Design review: an antibody Fv against a (2Fe-2S)-binding protein

The target is a (2Fe-2S)-binding protein from the Terrabacteria group, a name that marks it as a carrier of an iron-sulfur cluster. The binder is an antibody Fv, and it covers a surface made mostly of loops, including a long stretch near the C-terminal end of the chain. Structures and outcomes alike are computed here; nothing was measured.

Target sequence: MATIIAEGKTFEAADGTRLVNAIEDAGIDILHRCGGNARCTTCRVTFNSGEPTSFHPREKAKLESSDNVGNFRLSCHILCEGTMDVNVRQTMAGTGLDDPGSRPSDEIPADD

Starting binder, heavy-chain then light-chain: VH: QVQLVQSGAEVKKPGSSVKVSCKASGYTISKSSIHWVRQAPGQGLEWIGYIWPGYDKLEYNQKFKDKATITADESTNTAYMELSSLRSEDTAVYYCARSNHIPDYWGQGTLVTVSS VL: DIQMTQSPSTLSASVGDRVTITCSASSSDNILHWYQQKPGKAPKLLIYTDDMLVSGVPARFSGSGSGTEFTLTISSLQPDDFATYYCHQQGEGTSTFGQGTKVEVK

A model of the two together, with the target as the first chain:
């Protein structure tokens, strides 16, 4: 079990759960407008602690192409582990966007 | 089907106020944000603010913070925007919108003319 | 808070031309949308969330970019595309339109 701290809530998720899904399942209105495919950056988070040292290749490519390496991480391509303390950077309520996007699949999509 | 119907055009004197209504149908306004946008004659779009009743959320563009008051009445499924201390530069078409929603829905616009 | 610089202000083009419109933001924490507006009409959403095409919008429209730099492209201009285009930024507590780009007949 991983421990996630986000938006003033503390909750548990199974190890290997997509971080974006763990956050949404805790009742936090995180955006994932592309459906968890790293085509957008709306699932962006920053870490207070527990940031993984590695990047999924798809996440890394999107952050590089958008000049965002070091600015935030894409929670749709991060798997829950250990204790992760995060700030959700984009929410429905905070942006006024009333469609969060399709729920990301339980597993990170295979490379195509 | 979603519709936003705004109140009719207004002609106002400087110093007065106006309240524009935006009646929604086809959905419940608490489930979405309603944005207000203005466009002066021959000019671009300016975002005024939004209200999202379901989140108890209200945000204003700093430029309009002392000019506009946005409210909603969930019992009539209607959003309102009141403009105070009207000046000639407030002459514009005012839109309400479920903007950045897929698909987007806009009211027909309300022309407010401020003249002496 | 967020400054959006849209360019050009006016663009003269012919049917068949490739048209490119850009928006630059003063910060990198943005979600960007593109609208088309014709005289006397409300704006119409074309592209949402940087590069996602609204269903029913012709495929000649595309969006690209992220962070601070965003581009709307019309691959082959059609007569129906002469209009004014606006970018619209959204972030936490922010929402800003670019000043618009009028695409007109050369």
């Amino acid at each position: 079990m991983a421990t996630i701290i986000a938006e003033g809530k503390t909750f548990e998720a199974a190890d290997g759960t997509r971080l974006v899904n763990a956050i949404e399942d805790a009742g936090i209105d995180i955006l994932h407008r592309c459906g968890g495919n790293a085509r957008c950056t709306t699932c962006r988070v920053t870490f207070n602690s527990g940031e993984p040292t590695s990047f999924h290749p798809r996440e890394k490519a999107k952050l590089e192409s958008s000049d965002n390496v070091g600015n935030f991480r894409l929670s749709c391509h991060i798997l829950c582990e250990g204790t992760m303390d995060v700030n959700v950077r984009q929410t429905m309520a905070g942006t006024g966007l009333d469609d969060p996007g399709s729920r990301p699949s339980d597993e990170i999509p295979a490379d195509d | 089907q979603v519709q936003l119907v705004q109140s009719g055009a207004e002609v106002k004197k400087p110093g007065s106020s106006v309240k524009v209504s935006c009646k929604a149908s086809g959905y419940t306004i608490s489930k979405s944000s309603i944005h207000w946008v203005r466009q002066a004659p021959g000019q671009g779009l300016e975002w005024i603010g939004y209200i999202w009743p379901g989140y108890d959320k209200l945000e204003y563009n700093q430029k309009f913070k002392d000019k506009a008051t946005i409210t909603a009445d969930e019992s009539t499924n209607t959003a309102y925007m009141e403009l105070s201390s009207l000046r000639s530069e407030d002459t514009a078409v005012y839109y309400c919108a479920r903007s950045n929603h897929i698909p987007d829905y806009w009211g027909q616009g309300t022309l407010v003319t401020v003249s002496s | 808070d967020i400054q959006m610089t849209q360019s050009p202000s006016t663009l003269s083009a012919s049917v068949g031309d490739r048209v490119t419109i850009t928006c630059s933001a003063s910060s990198s924490d943005n979600i960007l949308h593109w609208y088309q507006q014709k005289p006397g009409k409300a704006p119409k959403l074309l592209i949402y969330t940087d590069d996602m095409l609204v269903s029913g919008v012709p495929a000649r429209f595309s969006g690209s970019g992220s962070g601070t730099e965003f581009t709307l492209t019309i691959s082959s201009l059609q007569p129906d595309d002469f209009a004014t285009y606006y970018c619209h930024q959204q972030g936490e507590g922010t929402s800003t339109f670019g000043q618009g780009t009028k695409v007109e007949v050369k």

Residues are numbered sequentially along each chain, not by an antibody scheme. In the starting model, the heavy-chain lay over target residues M92 to D98. Its Y50, W52, Y55 and K57, all in CDR-H2, met the small residues around A93, while R98 in CDR-H3 formed a salt bridge with target D98. The light-chain faced a more basic area: D29 in CDR-L1 paired with target R44 and R89, and D51 in CDR-L2 paired with target R39. Light-chain E92 in CDR-L3 hydrogen-bonded to T91. Each candidate below was built from the working design, meaning the best one so far.

1. The first candidate carried heavy-chain S33R. S33 sits in CDR-H1, where it touched target G96 and hydrogen-bonded to its backbone. The sequence containing S33R was predicted to bind the target far more loosely, so the starting design remained the working design. R33 kept the G96 contacts and added a salt bridge with D98, but the modelled pose shifted, and heavy-chain S32 and Y50 lost hydrogen bonds. The long side chain was probably too bulky for this spot.

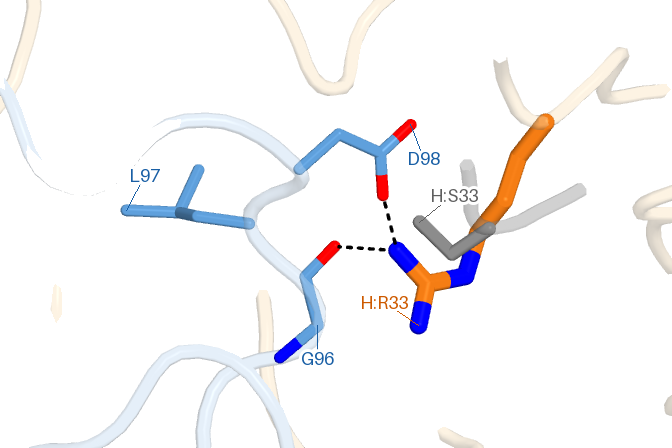
Close-up of heavy-chain S33R with target G96, L97 and D98; the old side chain is gray, the new one orange and the target blue. The close-ups each come from a single predicted structure, whose polar contacts are dashed; some don't hold up in repeat predictions, and the text doesn't count them.

2. The next candidate combined heavy-chain W52L, Y55Q and K57F, all in CDR-H2, with light-chain M52I in CDR-L2. W52 had covered target M92, A93, G96, L97 and D98; Y55 had touched D29 and A93; K57 had touched A93; and M52 had rested on R33 and C34. It was for these four mutations together that binding was predicted to worsen, by a large margin, and they were dropped. The model did not settle on a reliable pose, so no contacts can explain the loss, nor can it be assigned to one mutation.

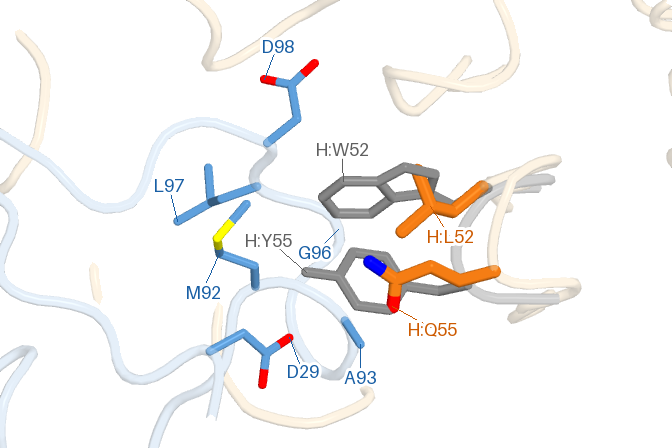
Close-up of heavy-chain W52L and Y55Q, with target D29, M92, A93, G96, L97 and D98.

3. Heavy-chain W52F was then tried alone, replacing the tryptophan that spanned M92 to D98 with a smaller aromatic ring. With W52F applied, binding to the target was presumably enhanced, and the mutation was carried forward. F52 kept M92, A93 and D98 but gave up G96 and L97. Around it, S33 gained a backbone hydrogen bond to D98 and H35 reached G96, while S32 and H101 lost their hydrogen bonds to D98. The smaller ring may simply have let its neighbors settle closer.

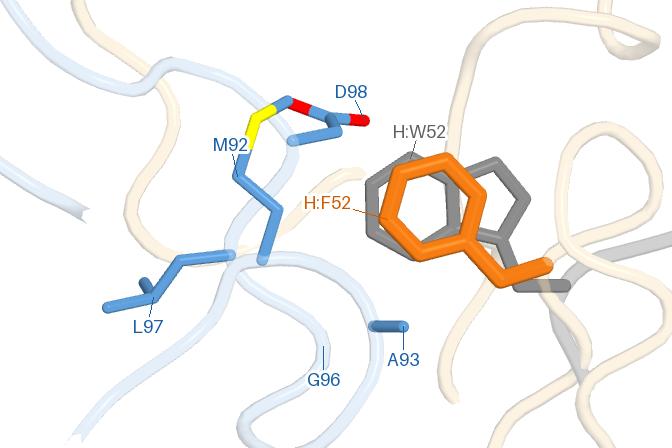
Close-up of heavy-chain W52F with target M92, A93, G96, L97 and D98.

4. Heavy-chain S33F returned to CDR-H1. In the working design, S33 hydrogen-bonded to the backbone of G96 and, through its own backbone, to D98. The sequence containing S33F was predicted to bind the target far more loosely, and it was not kept. F33 touched more of the target, from M92 to D98, yet Y50 lost its hydrogen bond to the G96 backbone and F52 lost M92. A large, nonpolar ring likely crowded these neighbors and could not replace the serine's hydrogen bond.

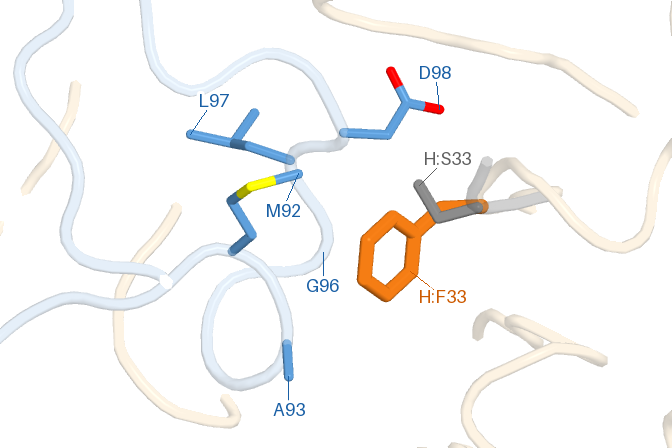
Close-up of heavy-chain S33F with target M92, A93, G96, L97 and D98.

5. This candidate joined heavy-chain Y55D with light-chain D29Y, M52E and Q90R. Y55 touched target D29 and A93; light-chain D29 held salt bridges with R44 and R89; M52 rested on C34; and Q90, in CDR-L3, hydrogen-bonded to the backbone of T95 and touched L97. It was for this set that binding was predicted to worsen, again greatly, and the working design stood. No dependable pose emerged. Losing the acidic D29 beside two arginines may have contributed, but the set does not isolate it.

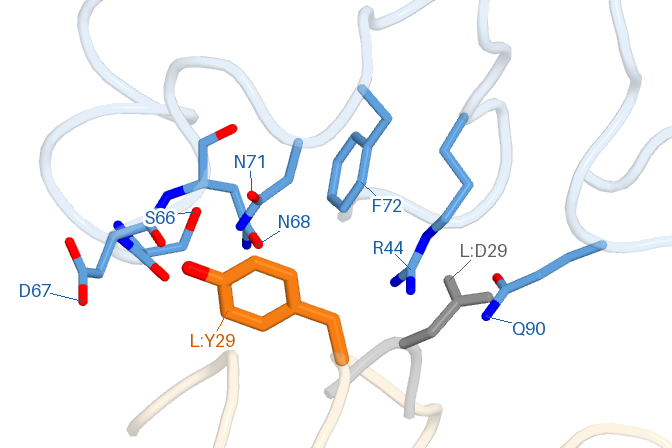
Close-up of light-chain D29Y, laid onto the earlier design's pose, with target R44, S66, D67, N68, N71, F72 and Q90.

6. Heavy-chain S32A trimmed a CDR-H1 serine that lay against target D98 without hydrogen-bonding to it in the working design. With S32A applied, binding to the target was presumably maintained, and with no gain to carry forward, S32 stayed. A32 made only slight contact with D98, and N100 in CDR-H3 lost its touch on L97. The hydroxyl was making no hydrogen bond to the target, so there was probably little to lose.

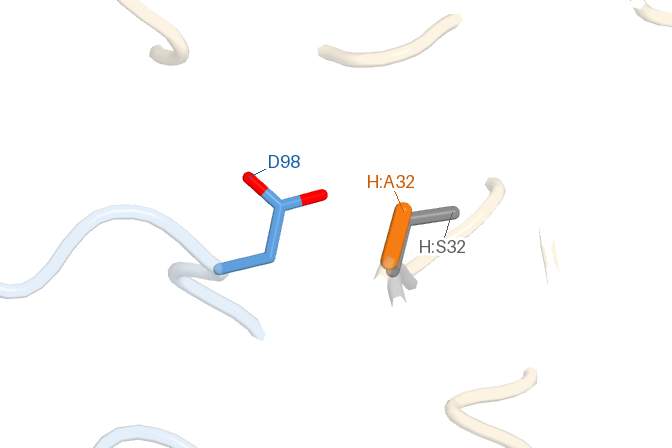
Close-up of heavy-chain S32A with target D98.

7. Heavy-chain H101R changed a CDR-H3 residue that only grazed target D98 and D99. The sequence containing H101R was predicted to bind the target more tightly, and it became the working design. R101 formed a salt bridge with D98 and lay against D99. F52 also regained G96, while N100 lost L97. A positive charge facing two aspartates is the likely reason.

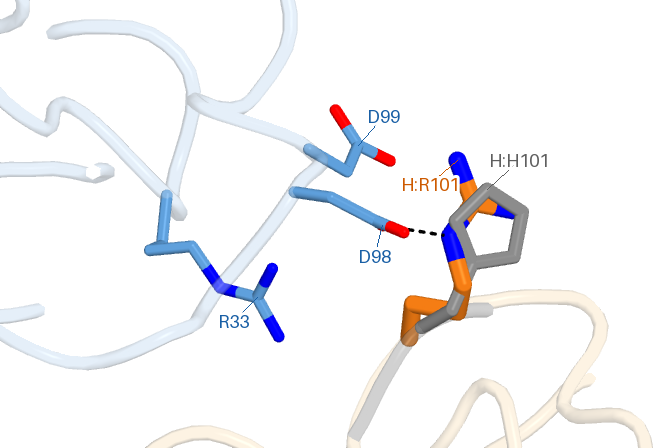
Close-up of heavy-chain H101R with target R33, D98 and D99.

8. Four mutations came together here: heavy-chain S99I in CDR-H3, light-chain S28K and I31M in CDR-L1, and light-chain D50E in CDR-L2. S99, S28 and D50 had no lasting contact with the target, while I31 touched T42 and Q90. It was for this combination that binding was predicted to improve, and all four were carried forward. K28 formed a salt bridge with D67 and hydrogen-bonded to its backbone. M31 reached L31, T42, T95 and L97, I99 only brushed L97, and E50 still touched nothing. The new charge pair and the wider nonpolar contact are plausible contributors, but the gain belongs to the set.

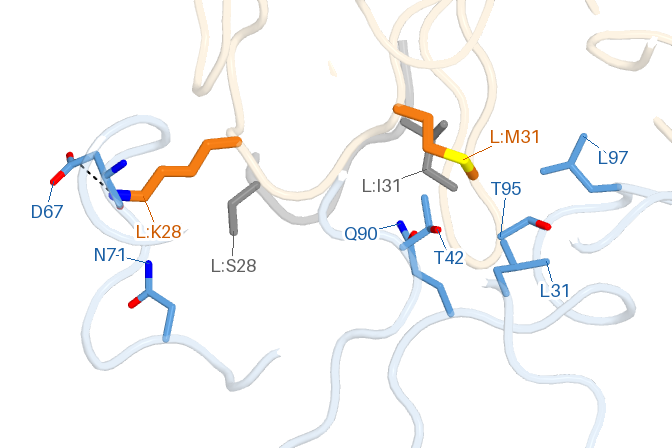
Close-up of light-chain I31M and S28K with target L31, T42, D67, N71, Q90, T95 and L97.

9. Heavy-chain F52Y added a hydroxyl to the CDR-H2 ring resting on M92, A93 and D98. With F52Y applied, binding to the target was presumably maintained, and F52 was retained. Y52 touched the same three residues. The added polar group formed no new contact in the model, which fits the unchanged result.

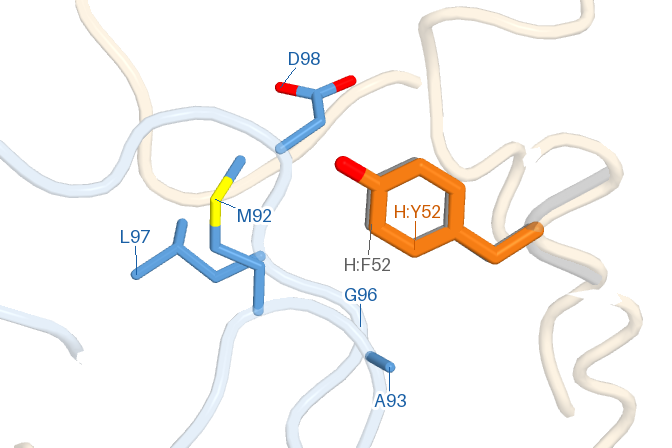
Close-up of heavy-chain F52Y with target M92, A93, G96, L97 and D98.

10. Heavy-chain Y55R was combined with light-chain D29Y, Y48W and D51R. Y55 touched target D29 and A93; light-chain D29 made a backbone hydrogen bond to R44; Y48, a framework residue, lay on R33; and D51 held a salt bridge with R39. The sequence containing these four mutations was predicted to bind the target far more loosely, and none was kept. R55 did pair with target D29, but R51 touched nothing, and M52 lost R33 and C34. Replacing an acid with a base near R39 probably hurt, though the other changes may have as well.

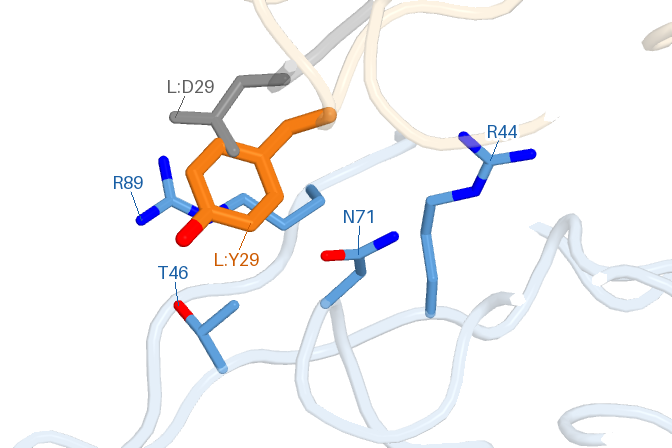
Close-up of light-chain D29Y, the old binder laid onto the new pose, with target R44, T46, N71 and R89.

11. Heavy-chain S33T and N100S were joined by light-chain K28S and M31I, which restored the starting residues at those two positions. S33 held G96 and D98, N100 made a backbone hydrogen bond to R33, K28 paired with D67, and M31 covered L31, T42, T95 and L97. It was for this group that binding was predicted to worsen greatly, so the working design was unchanged. S28 lost D67, I31 covered a different patch (T42, Q90 and L97), and R98 lost its salt bridge with D98. The lost charge pairs may account for part of the drop, but no single mutation can be blamed.

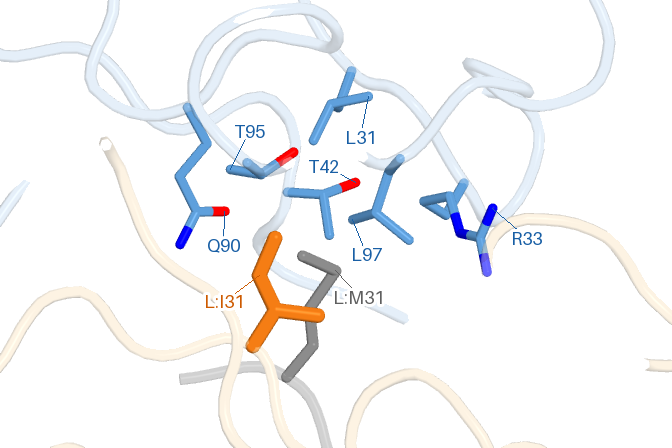
Close-up of light-chain M31I with target L31, R33, T42, Q90, T95 and L97.

12. Heavy-chain S32A was tried again, now in the updated working design, where S32 still lay against D98. With S32A applied, binding to the target was presumably maintained, and the serine was retained. A32 kept its contact with D98, F52 touched G96, and light-chain D29 hydrogen-bonded to N68. As before, the serine hydroxyl seemed to contribute little.

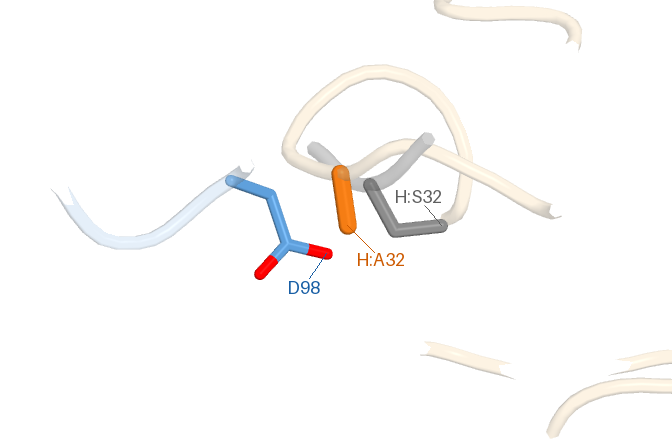
Close-up of heavy-chain S32A, in the updated design, with target D98.

13. This candidate changed only the heavy-chain: F52H and Y55W in CDR-H2, with I99L and I102K in CDR-H3. F52 rested on M92, A93 and D98, Y55 on D29 and A93, while I99 and I102 just grazed L97 and D99. The sequence containing these mutations was predicted to bind the target far more loosely, and it was set aside. H52 kept only a slight contact with D98, and Y50 lost hydrogen bonds to the backbones of G94 and G96. K102 paired with D99 but also sat near R33, a like charge that may have offset the benefit. The separate effects remain unknown.

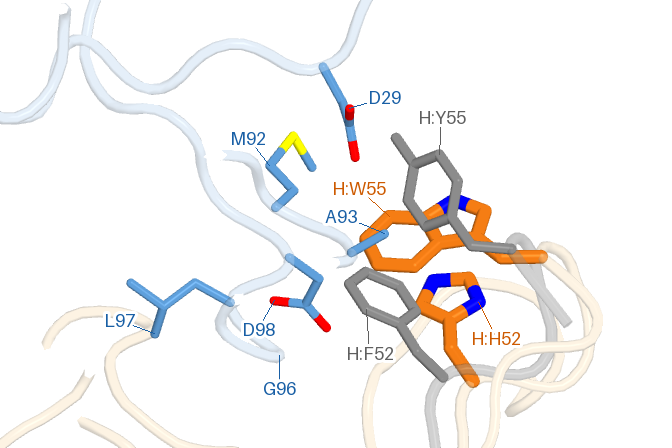
Close-up of heavy-chain Y55W and F52H with target D29, M92, A93, G96, L97 and D98.

14. Heavy-chain F52W and R101H, with light-chain K28S and M31I, returned four positions to their starting residues. F52 touched M92, A93 and D98; R101 paired with D98; K28 paired with D67; and M31 covered L31, T42, T95 and L97. It was for this set that binding was predicted to worsen, by a large margin, and the working design held its place. W52 regained G96 and L97, but H101 kept only D99 and S28 touched nothing. Two salt bridges were gone, a likely though not isolated cause.

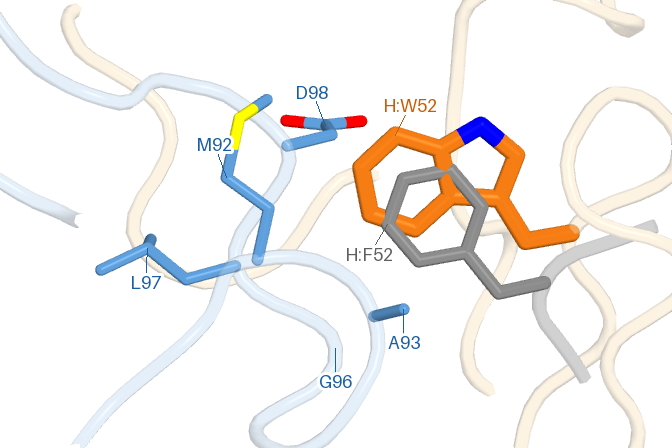
Close-up of heavy-chain F52W with target M92, A93, G96, L97 and D98.

15. Heavy-chain S33R was tested again in the updated design, where S33 held G96 and D98. With S33R applied, binding to the target was presumably much reduced, and S33 stayed. The binder took a different pose, with R33 touching D67 and making a backbone hydrogen bond to it. A large, charged side chain again seemed incompatible with the original placement.

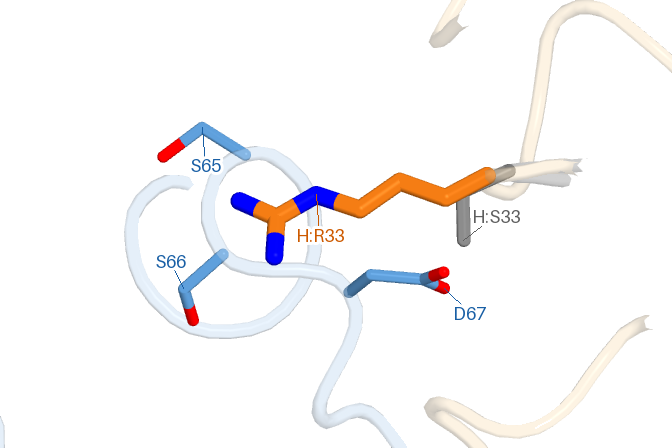
Close-up of heavy-chain S33R, the old binder laid onto the new pose, with target S65, S66 and D67.

16. Heavy-chain S33T was tried alone, adding just a methyl group to the residue that held G96 and D98. The sequence containing S33T was predicted to bind the target with unchanged tightness, and S33 was retained. T33 exchanged the hydrogen bond to the G96 backbone for one to D98, and still touched G96. Being small and polar, threonine probably fit where larger residues had not.

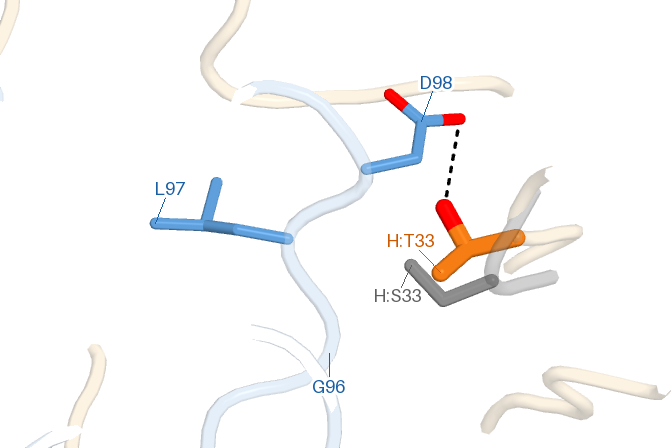
Close-up of heavy-chain S33T with target G96, L97 and D98.

17. Heavy-chain Y50Q and Y55F were paired with light-chain D29P and Y48F. Y50 hydrogen-bonded to the backbones of A93, G94 and G96 and covered T95; Y55 touched D29 and A93; light-chain D29 made a backbone hydrogen bond to R44; and Y48 lay on R33. It was for these four that binding was predicted to worsen greatly, and they were discarded. The pose was different: Q50 and P29 touched nothing, F55 met E64 and S65, and F48 met N71. Losing the broad Y50 ring may have mattered, but the set cannot prove it.

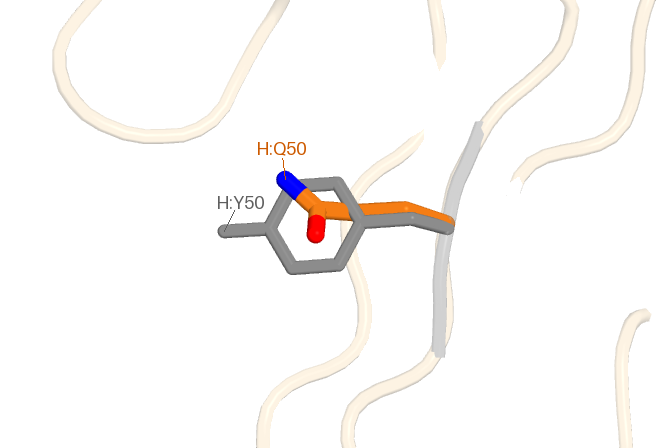
Close-up of heavy-chain Y50Q, the old binder laid onto the new pose, with no target residue close enough to be drawn.

18. Heavy-chain S32Y, Y55K and I99Y were combined with light-chain G91P in CDR-L3. S32 lay against D98, Y55 touched D29 and A93, I99 brushed L97, and G91 grazed Q90, G94 and T95. With these mutations applied, binding to the target was presumably much reduced, and the working design was kept. No trustworthy pose was found, so the contacts offer no explanation.

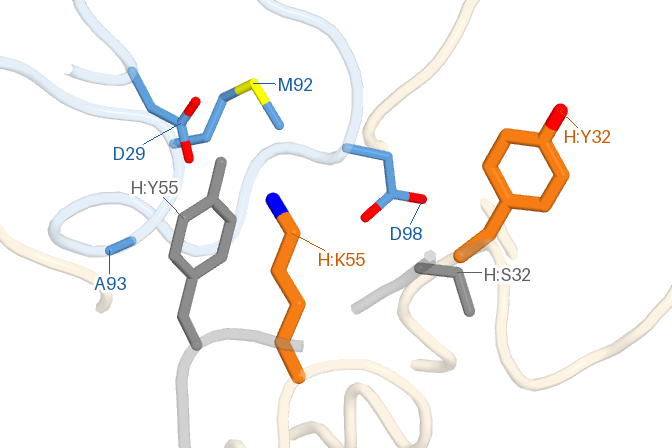
Close-up of heavy-chain Y55K and S32Y with target D29, M92, A93 and D98.

The overall best was the design set by candidate 8, carrying heavy-chain W52F, H101R and S99I with light-chain S28K, I31M and D50E. It was predicted to bind far more tightly than the starting design.

Best binder, heavy-chain then light-chain: VH: QVQLVQSGAEVKKPGSSVKVSCKASGYTISKSSIHWVRQAPGQGLEWIGYIFPGYDKLEYNQKFKDKATITADESTNTAYMELSSLRSEDTAVYYCARINRIPDYWGQGTLVTVSS VL: DIQMTQSPSTLSASVGDRVTITCSASSKDNMLHWYQQKPGKAPKLLIYTEDMLVSGVPARFSGSGSGTEFTLTISSLQPDDFATYYCHQQGEGTSTFGQGTKVEVK

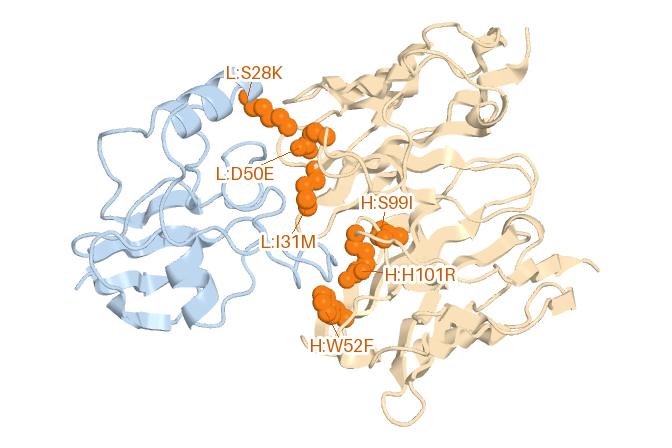
The whole final complex, with the target pale blue, the binder pale orange and the side chains that differ from the start shown as orange spheres.

What this target wants from a binder, as far as the predictions go, is a close fit over its small residues and opposite charges at its edges. At heavy-chain 33, beside G96 and D98, they favored a small polar residue: serine and threonine scored alike, while arginine and phenylalanine each cost a great deal on their own. At heavy-chain 52, over M92 and A93, they favored a single aromatic ring, with phenylalanine ahead of tryptophan and level with tyrosine. Leucine and histidine appeared there only in losing groups. Heavy-chain 32 tolerated alanine.

Charge was the other theme. At heavy-chain 101, the predictions favored arginine facing D98 and D99, and R98 beside it also paired with D98. On the light-chain, K28 facing D67 and M31 over L31, T42, T95 and L97 belonged to the best design, but their gain was never separated from that of their partners. Acidic residues at light-chain 29 and 51 suit the basic patch of R44 and R39, and every group that replaced either one lost heavily.

Heavy-chain Y50 and Y55 are best left alone for now, since every group that changed them also fared far worse, though neither was tested singly. What to avoid, on this evidence, is bulk at heavy-chain 33, and, more tentatively, basic residues near R33 and R39 and the loss of acids from the light-chain. Single changes at heavy-chain 55 and light-chain 28, 29, 31 and 51 would settle most of the remaining doubt.